Biochemist: The target is a DUF192 domain-containing protein from Comamonadaceae, and this site mixes aromatic side chains with charges of both signs. How does a nanobody cover the greasy parts without burying a charge unpaired? Here are the sequences, numbered sequentially rather than by an antibody scheme.

Target: MNLPRLILTLAESRIEALVARSEEDREQGLMECRSLGPDEGMLFVQDEAKEACFWMKDTPLDLSVAFIDEQGRILNVEDMEADSLESKCAAGPARYVLEMRLGWFGEHGIRAGDTIEGLPPLEGVTPPASPAAAA

Starting nanobody: QVQLVESGGGLVRPGGSLRLSCAASGSTLIEYLLGWYRQAPGKQRELVARIDAVGTTNYADSVKGRFTISRDNAKNAVYLQMNSLKPEDTAVYYCNAQRPYPGGEQYWGQGTQVTVSS

Predicted starting complex, target first:
């Protein structure tokens, strides 16, 4: 997997997440990945907050998944069984989806309503052109 | 590319029933997350019912116990049985198919009108 990495902070915990932005990377996800380090995960990034549903096809790891709104708050956390074709969906419009190893969120006291720091900007903001000097 | 065509809408009295059908072409639906959404005039489109690849269903609270979603992978189709219809169920109903990963491509039908009126 040759994806960018980000450091995310959840309460007092730090993780390193692979970042999936393109549709190809989001579809691939952690398919055929056989291991994660204890504080490693994957962050899926949508272009806007919207419906997000997720399955575990060809994903041989048991994972916990957090659905995250555009303010960086966790909407819901779901546990997902390896290779399952059952879909789990965000409880509301999600901007990000964060996968960690099964149980990681509970072990770190993280639940719906908690905020994640370090998330990429909403739309890959191009810095604005310098504001025209006020005449 | 998946093309979706809804049918079965119409005018029905309160307490009546309708069965919506959605046929797909261009690709098999077997791995898709399938759903029915509806939009009443002046309102946002809302989820009515969803069924995943293993048959697990989810319903809006307003339709639980009255509506049933089902899929027939051999016929490449998804259905919505609507019983005990109420005037507030009046809307355009849309079939939806999506790949179940974040930001996965979604396909929509053109919609079928359901009107519940005396």
């Amino acid at each position: 997997m040759n994806l960018p990495r980000l450091i995310l902070t959840l309460a007092e915990s730090r993780i390193e997440a692979l970042v999936a932005r393109s549709e190809e990377d989001r579809e691939q996800g952690l398919m055929e990945c056989r291991s994660l380090g204890p504080d490693e995960g994957m962050l899926f990034v949508q272009d806007e907050a919207k419906e997000a549903c997720f399955w575990m096809k060809d994903t041989p790891l048991d994972l916990s998944v957090a659905f995250i709104d555009e303010q960086g708050r966790i909407l819901n956390v779901e546990d997902m069984e390896a290779d399952s074709l059952e879909s789990k969906c965000a409880a509301g419009p999600a901007r990000y989806v964060l996968e960690m190893r099964l149980g990681w969120f509970g072990e770190h006291g993280i639940r719906a309503g908690d905020t994640i720091e370090g998330l990429p900007p909403l739309e890959g903001v191009t810095p604005p052109a310098s504001p025209a000097a006020a005449a | 590319q998946v093309q979706l065509v809804e049918s079965g809408g119409g005018l029905v009295r309160p307490g009546g029933s309708l069965r919506l059908s959605c046929a797909a072409s261009g690709s098999t639906l077997i791995e898709y997350l399938l759903g029915w959404y509806r939009q009443a005039p002046g309102k946002q489109r809302e989820l009515v019912a969803r069924i995943d690849a293993v048959g697990t269903t989810n319903y809006a609270d307003s339709v639980k116990g009255r509506f049933t979603i089902s899929r027939d992978n051999a016929k490449n189709a998804v259905y919505l049985q609507m019983n005990s219809l109420k005037p507030e169920d009046t809307a355009v109903y849309y079939c939806n198919a999506q790949r179940p990963y974040p930001g996965g491509e979604q396909y929509w039908g053109q919609g079928t009108q359901v009107t519940v009126s005396s």

Structural biologist: All the structures and effects here are model predictions, untested by experiment. Initially, the nanobody's CDR3 lies against target F44, F54 and V97, CDR1 meets target C53, W55 and K57, and CDR2 reaches target L85 through S87. Each round is compared with the parent sequence, the best nanobody so far.

Biochemist: What does A53S/Y101R do, in CDR2 and CDR3?

Structural biologist: It is expected to reduce affinity sharply. Arginine forms a salt bridge with target E27 but gives up the tyrosine's hydrogen bond to target E23 and its packing on E23 and R26. Two hydrogen bonds to target E51 also disappear. Serine, like alanine, only grazes the target, though neither mutation is isolated.

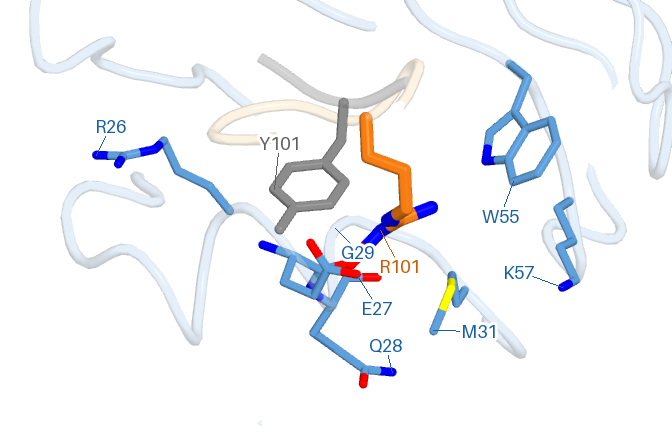
Y101R near target R26, E27 and W55, with the old side chain gray, the new one orange and target residues blue. Only one of the repeated predictions is pictured each time, with dashes for its possible hydrogen bonds; a bond that most other predictions lack is treated as absent in the text.

Biochemist: And Q106M, in CDR3?

Structural biologist: Predicted affinity is essentially unchanged. Methionine rests against target E51, which glutamine only brushes, while the nanobody's G103 loses a backbone hydrogen bond to target R26. The parent sequence stays.

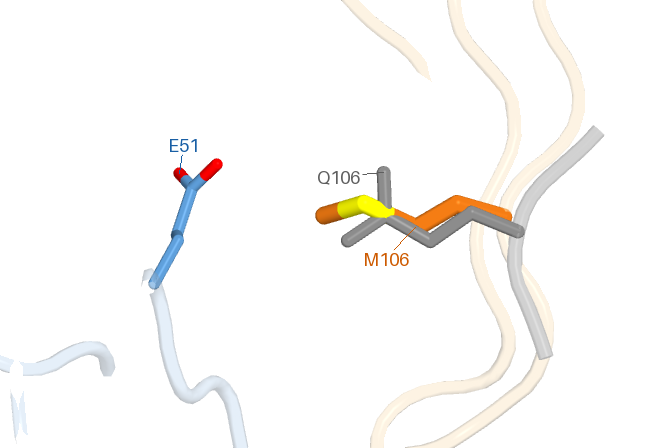
Q106M beside target E51.

Biochemist: What about P102S, in the same loop?

Structural biologist: That is expected to hurt. Proline sits against target F44, Q46, F54 and V97. Serine keeps the aromatic contacts and hydrogen-bonds to Q46, but no longer reaches V97. A small polar group is probably poor cover for this hydrophobic patch.

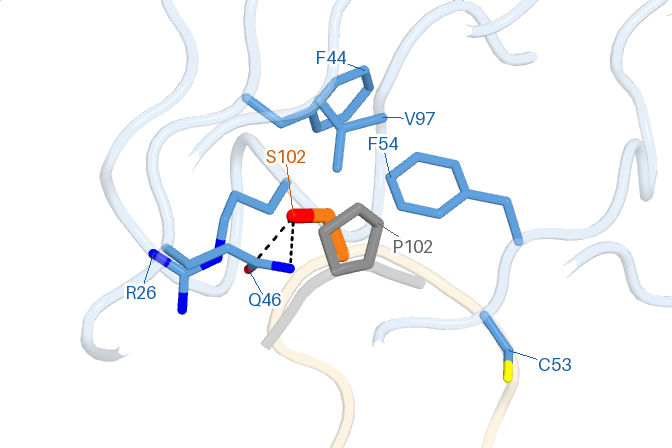
P102S among target F44, Q46, F54 and V97.

Biochemist: How does L33V fare, in CDR1?

Structural biologist: Predicted affinity increases, so V33 enters the parent sequence. Both side chains touch target C53, but with valine the nanobody's R50 and Q98 pack there too. The shorter residue may let its neighbors settle closer, despite two lost hydrogen bonds to target E51.

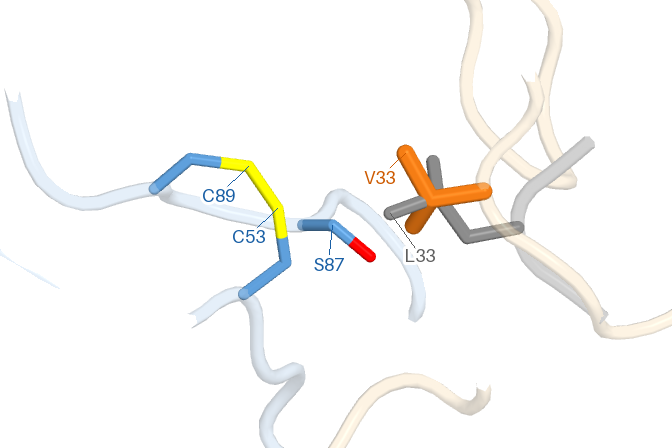
L33V with target C53, S87 and C89.

Biochemist: Take E31W/V54M/R99K, one mutation in each CDR.

Structural biologist: The trio is predicted to be very damaging. Tryptophan retains the contact with target W55 but cannot replace the glutamate's salt bridge to target K57. Lysine drops the arginine's bridge to target E27, while methionine covers target L85 and E86 as valine does. Losing two ion pairs is a plausible cause.

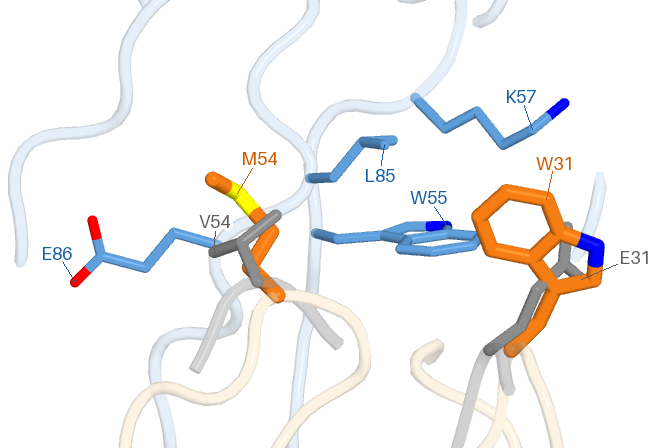
V54M and E31W with target W55, K57, L85 and E86.

Biochemist: What happens with Y101S/E105R, both in CDR3?

Structural biologist: The pair is predicted to be tolerated, with no gain, and is not kept. Arginine turns a like-charge encounter with target E23 into a salt bridge. Serine trades the tyrosine's broad contacts for a hydrogen bond to target E27. The effects may cancel, or both may be small.

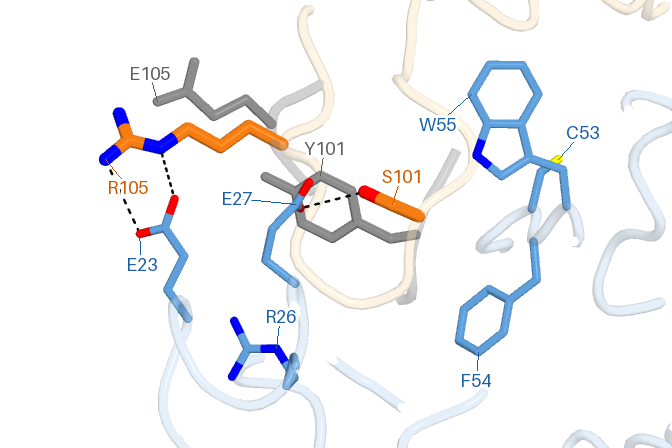
Y101S and E105R near target E23, R26 and E27.

Biochemist: And E31L/V33I, in CDR1?

Structural biologist: Predicted affinity decreases steeply. Leucine stays on target W55, but the salt bridge to target K57 is gone again. Isoleucine touches target S87 as well as C53. I suspect the missing charge, although extra bulk at nanobody position 33 could contribute.

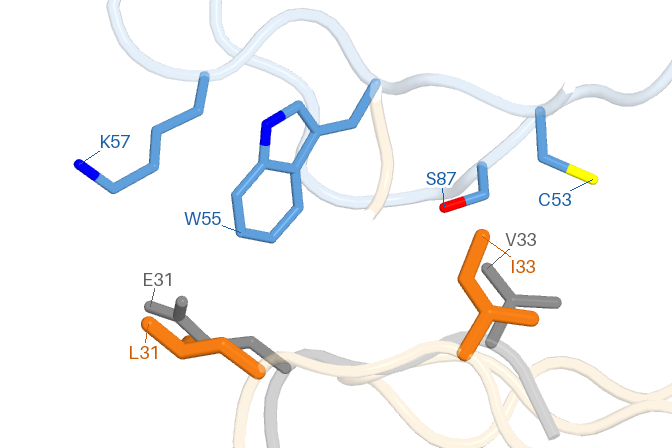
V33I and E31L with target C53, W55, K57 and S87.

Biochemist: What does D52S do, in CDR2?

Structural biologist: It is expected to hurt badly. Aspartate hydrogen-bonds to the backbone of target S87, whereas the shorter, neutral serine scarcely makes contact. New hydrogen bonds elsewhere do not compensate, which suggests that the aspartate anchors this loop.

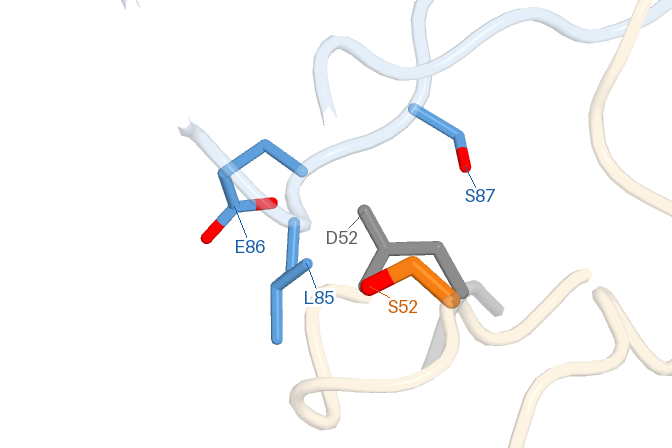
D52S beside target L85, E86 and S87.

Biochemist: How about Y101N by itself?

Structural biologist: It is predicted to be tolerated, without improving on the parent sequence. Asparagine keeps the backbone hydrogen bond with target C53 and packing on E27, but leaves E23 and R26. The nanobody's Q98 gains hydrogen bonds to the target backbone. The aromatic ring appears dispensable.

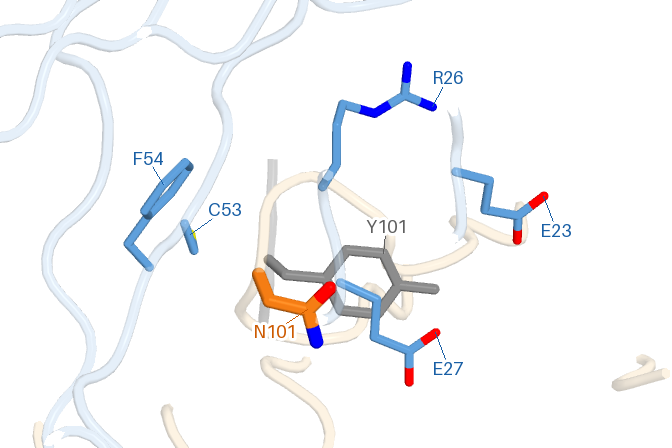
Y101N near target E23, R26, E27 and C53.

Biochemist: What comes of Q106Y?

Structural biologist: Predicted affinity holds about level, and the parent sequence stands. In this parent, glutamine hydrogen-bonds to the backbone of target E51; tyrosine instead lies against target K50. The position seems permissive.

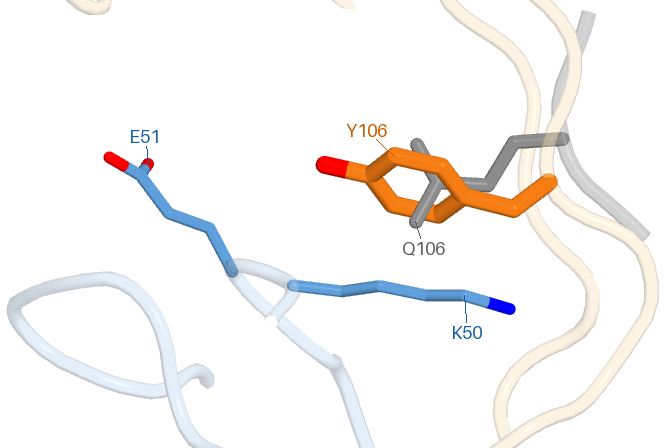
Q106Y beside target K50 and E51.

Biochemist: And A53G, in CDR2?

Structural biologist: It is expected neither to help nor to hurt, and is not adopted. Alanine only skims target W55 and glycine has no consistent contact, so the methyl group probably contributes little.

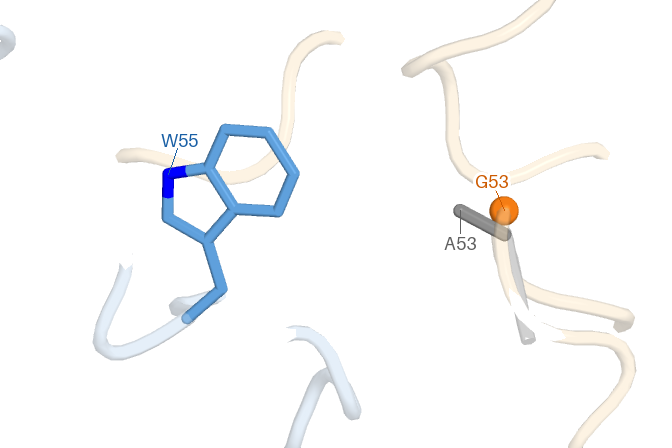
A53G near target W55.

Biochemist: What about T56S/Q98N/P100I, across CDR2 and CDR3?

Structural biologist: Together they are expected to reduce affinity. Serine largely withdraws from target E86, and asparagine swaps packing on target C53 for a hydrogen bond to the E51 backbone. Isoleucine touches target F54 and W55 but loses the proline's backbone pairing with W55. Any of these could be responsible.

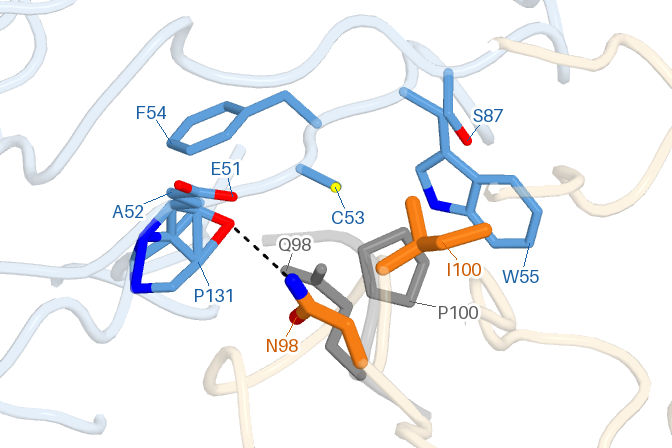
P100I and Q98N along target E51 through W55.

Biochemist: How does P100A/Y101R fare?

Structural biologist: It is predicted to be damaging. Alanine preserves the backbone pairing with target W55, but arginine makes only glancing contacts in place of the tyrosine's many. The nanobody's P102 also slips off target Q46 and V97. Both arginine variants here fare poorly, though each carries another mutation.

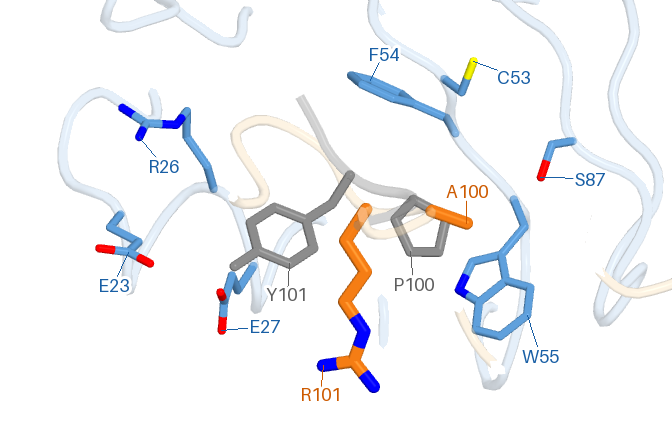
Y101R and P100A near target E23, E27, F54 and W55.

Biochemist: And Y101V/P102L?

Structural biologist: This is expected to enhance affinity, and both mutations join the parent sequence. Valine retains only the packing on target E27. Leucine covers target F44, F54 and V97, with backbone hydrogen bonds to target R26 and Q46. A larger hydrophobic group may fill the patch better than proline, but the credit belongs to the pair.

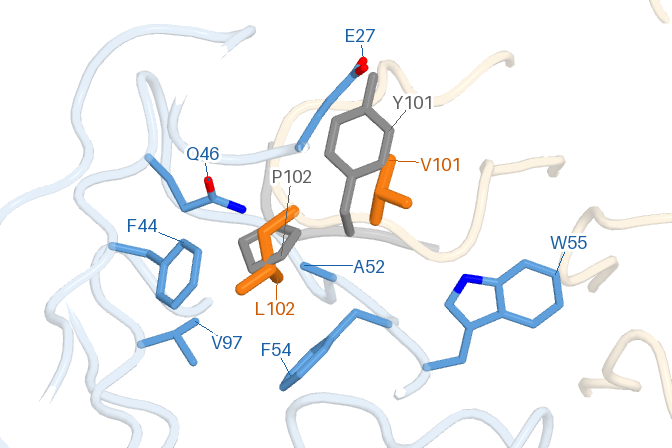
P102L and Y101V with target E27, F44, F54 and V97.

Biochemist: What does R50V/T56S do, in CDR2?

Structural biologist: Predicted affinity decreases. Valine still touches target C89 but loses the arginine's salt bridge to target E51 and its packing on C53. Serine adds a hydrogen bond to target E86. The nanobody's R45 takes over the bridge, while its E31 leaves target W55 and K57, suggesting a shifted pose.

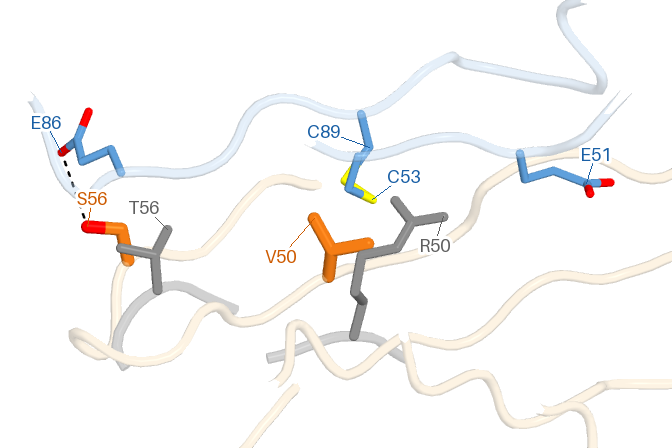
R50V and T56S with target E51, C53, E86 and C89.

Biochemist: What happens with T56N/L102Y/Q106M?

Structural biologist: The combination is predicted to be advantageous and becomes the parent sequence. Tyrosine keeps the leucine's hydrophobic contacts, hydrogen-bonds to target E99 and links its backbone to target E23. A ring with a polar tip plausibly suits a greasy patch edged by charge. Asparagine stays on target E86, methionine settles on target K50, and contacts with target E27 lapse. Tyrosine is the likeliest contributor, but is not isolated.

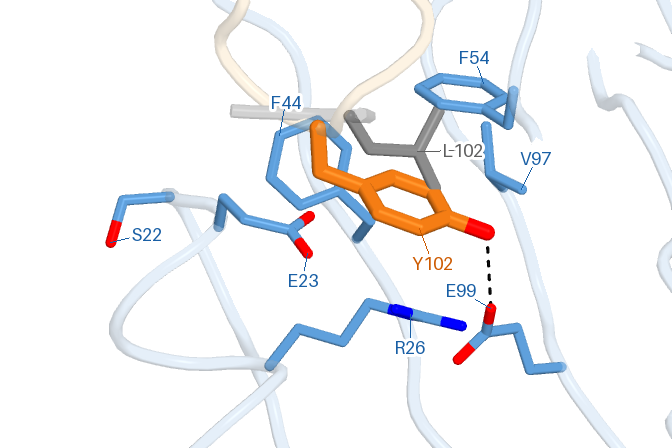
L102Y among target E23, R26, F44, F54, V97 and E99.

Biochemist: And V33K?

Structural biologist: It is expected to reduce affinity drastically, and is discarded. Valine packs on target C53; with lysine, no reliable bound arrangement emerges, so there are no new contacts to read. Presumably a long, charged side chain cannot fit this snug spot.

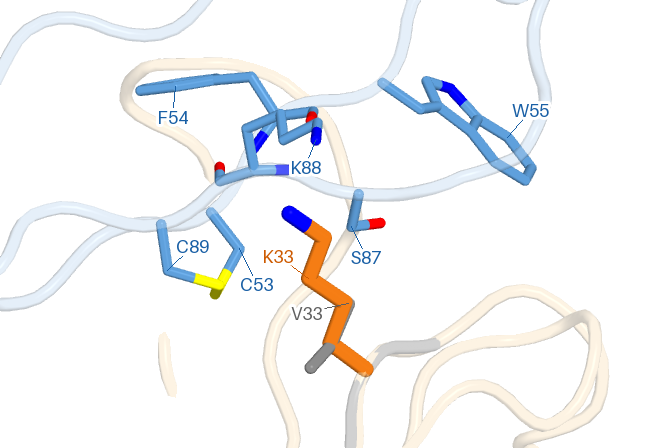
V33K laid onto the parent sequence's pose, near target C53, S87 and C89.

Biochemist: What about N56L/V101L?

Structural biologist: That is expected to hurt. The first leucine rests on target E86, as asparagine does. The second loses the valine's packing on target E23, and neighboring nanobody Y102 loses its own E23 contacts. Leucine at 101 may displace the loop, though the other mutation could also matter.

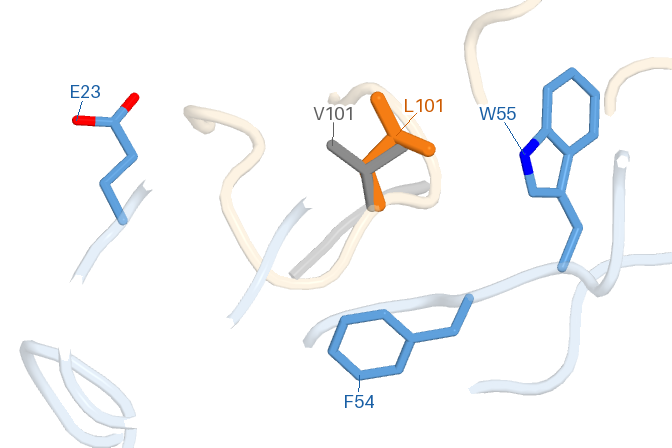
V101L near target E23, F54 and W55.

Biochemist: Which design is best overall?

Structural biologist: The one carrying L33V/T56N/Y101V/L102Y/Q106M, where that leucine was originally proline, making the net change at 102 P102Y. Its predicted affinity is far above the starting nanobody's, and its interface is modelled with confidence.

Final nanobody: QVQLVESGGGLVRPGGSLRLSCAASGSTLIEYVLGWYRQAPGKQRELVARIDAVGNTNYADSVKGRFTISRDNAKNAVYLQMNSLKPEDTAVYYCNAQRPVYGGEMYWGQGTQVTVSS

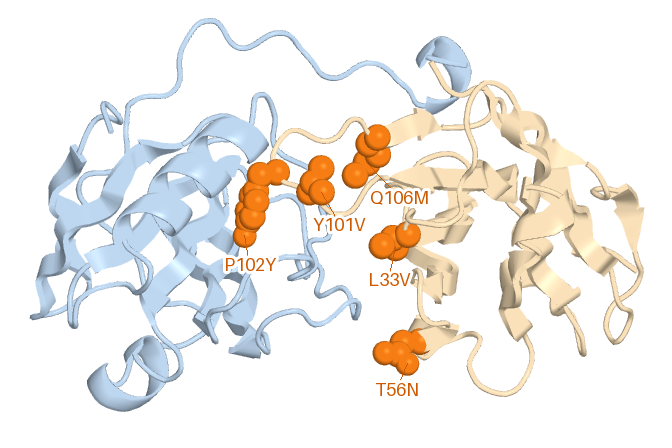
The final complex, with the target pale blue, the nanobody pale orange and side chains that differ from the start as orange spheres.

Biochemist: So what does this target want from a binder?

Structural biologist: The predictions favor a sizable hydrophobic side chain at nanobody position 102, over target F44, F54 and V97; the best design uses tyrosine, which also reaches target E99. They favor compact valine at 33, against target C53, and aspartate at 52, bonded to the target S87 backbone.

Around these, they favor keeping the nanobody's E31 paired with target K57, R50 with target E51, and Q98 and P100 along target E51 through W55, although that evidence comes from combined mutations. Nanobody position 106 accepts varied side chains, and 101 can do without its ring.

The predictions argue against lysine at 33 and serine at 52 or 102. Less certainly, they discourage arginine or leucine at 101, and hydrophobic replacements for the charges at 31 and 50.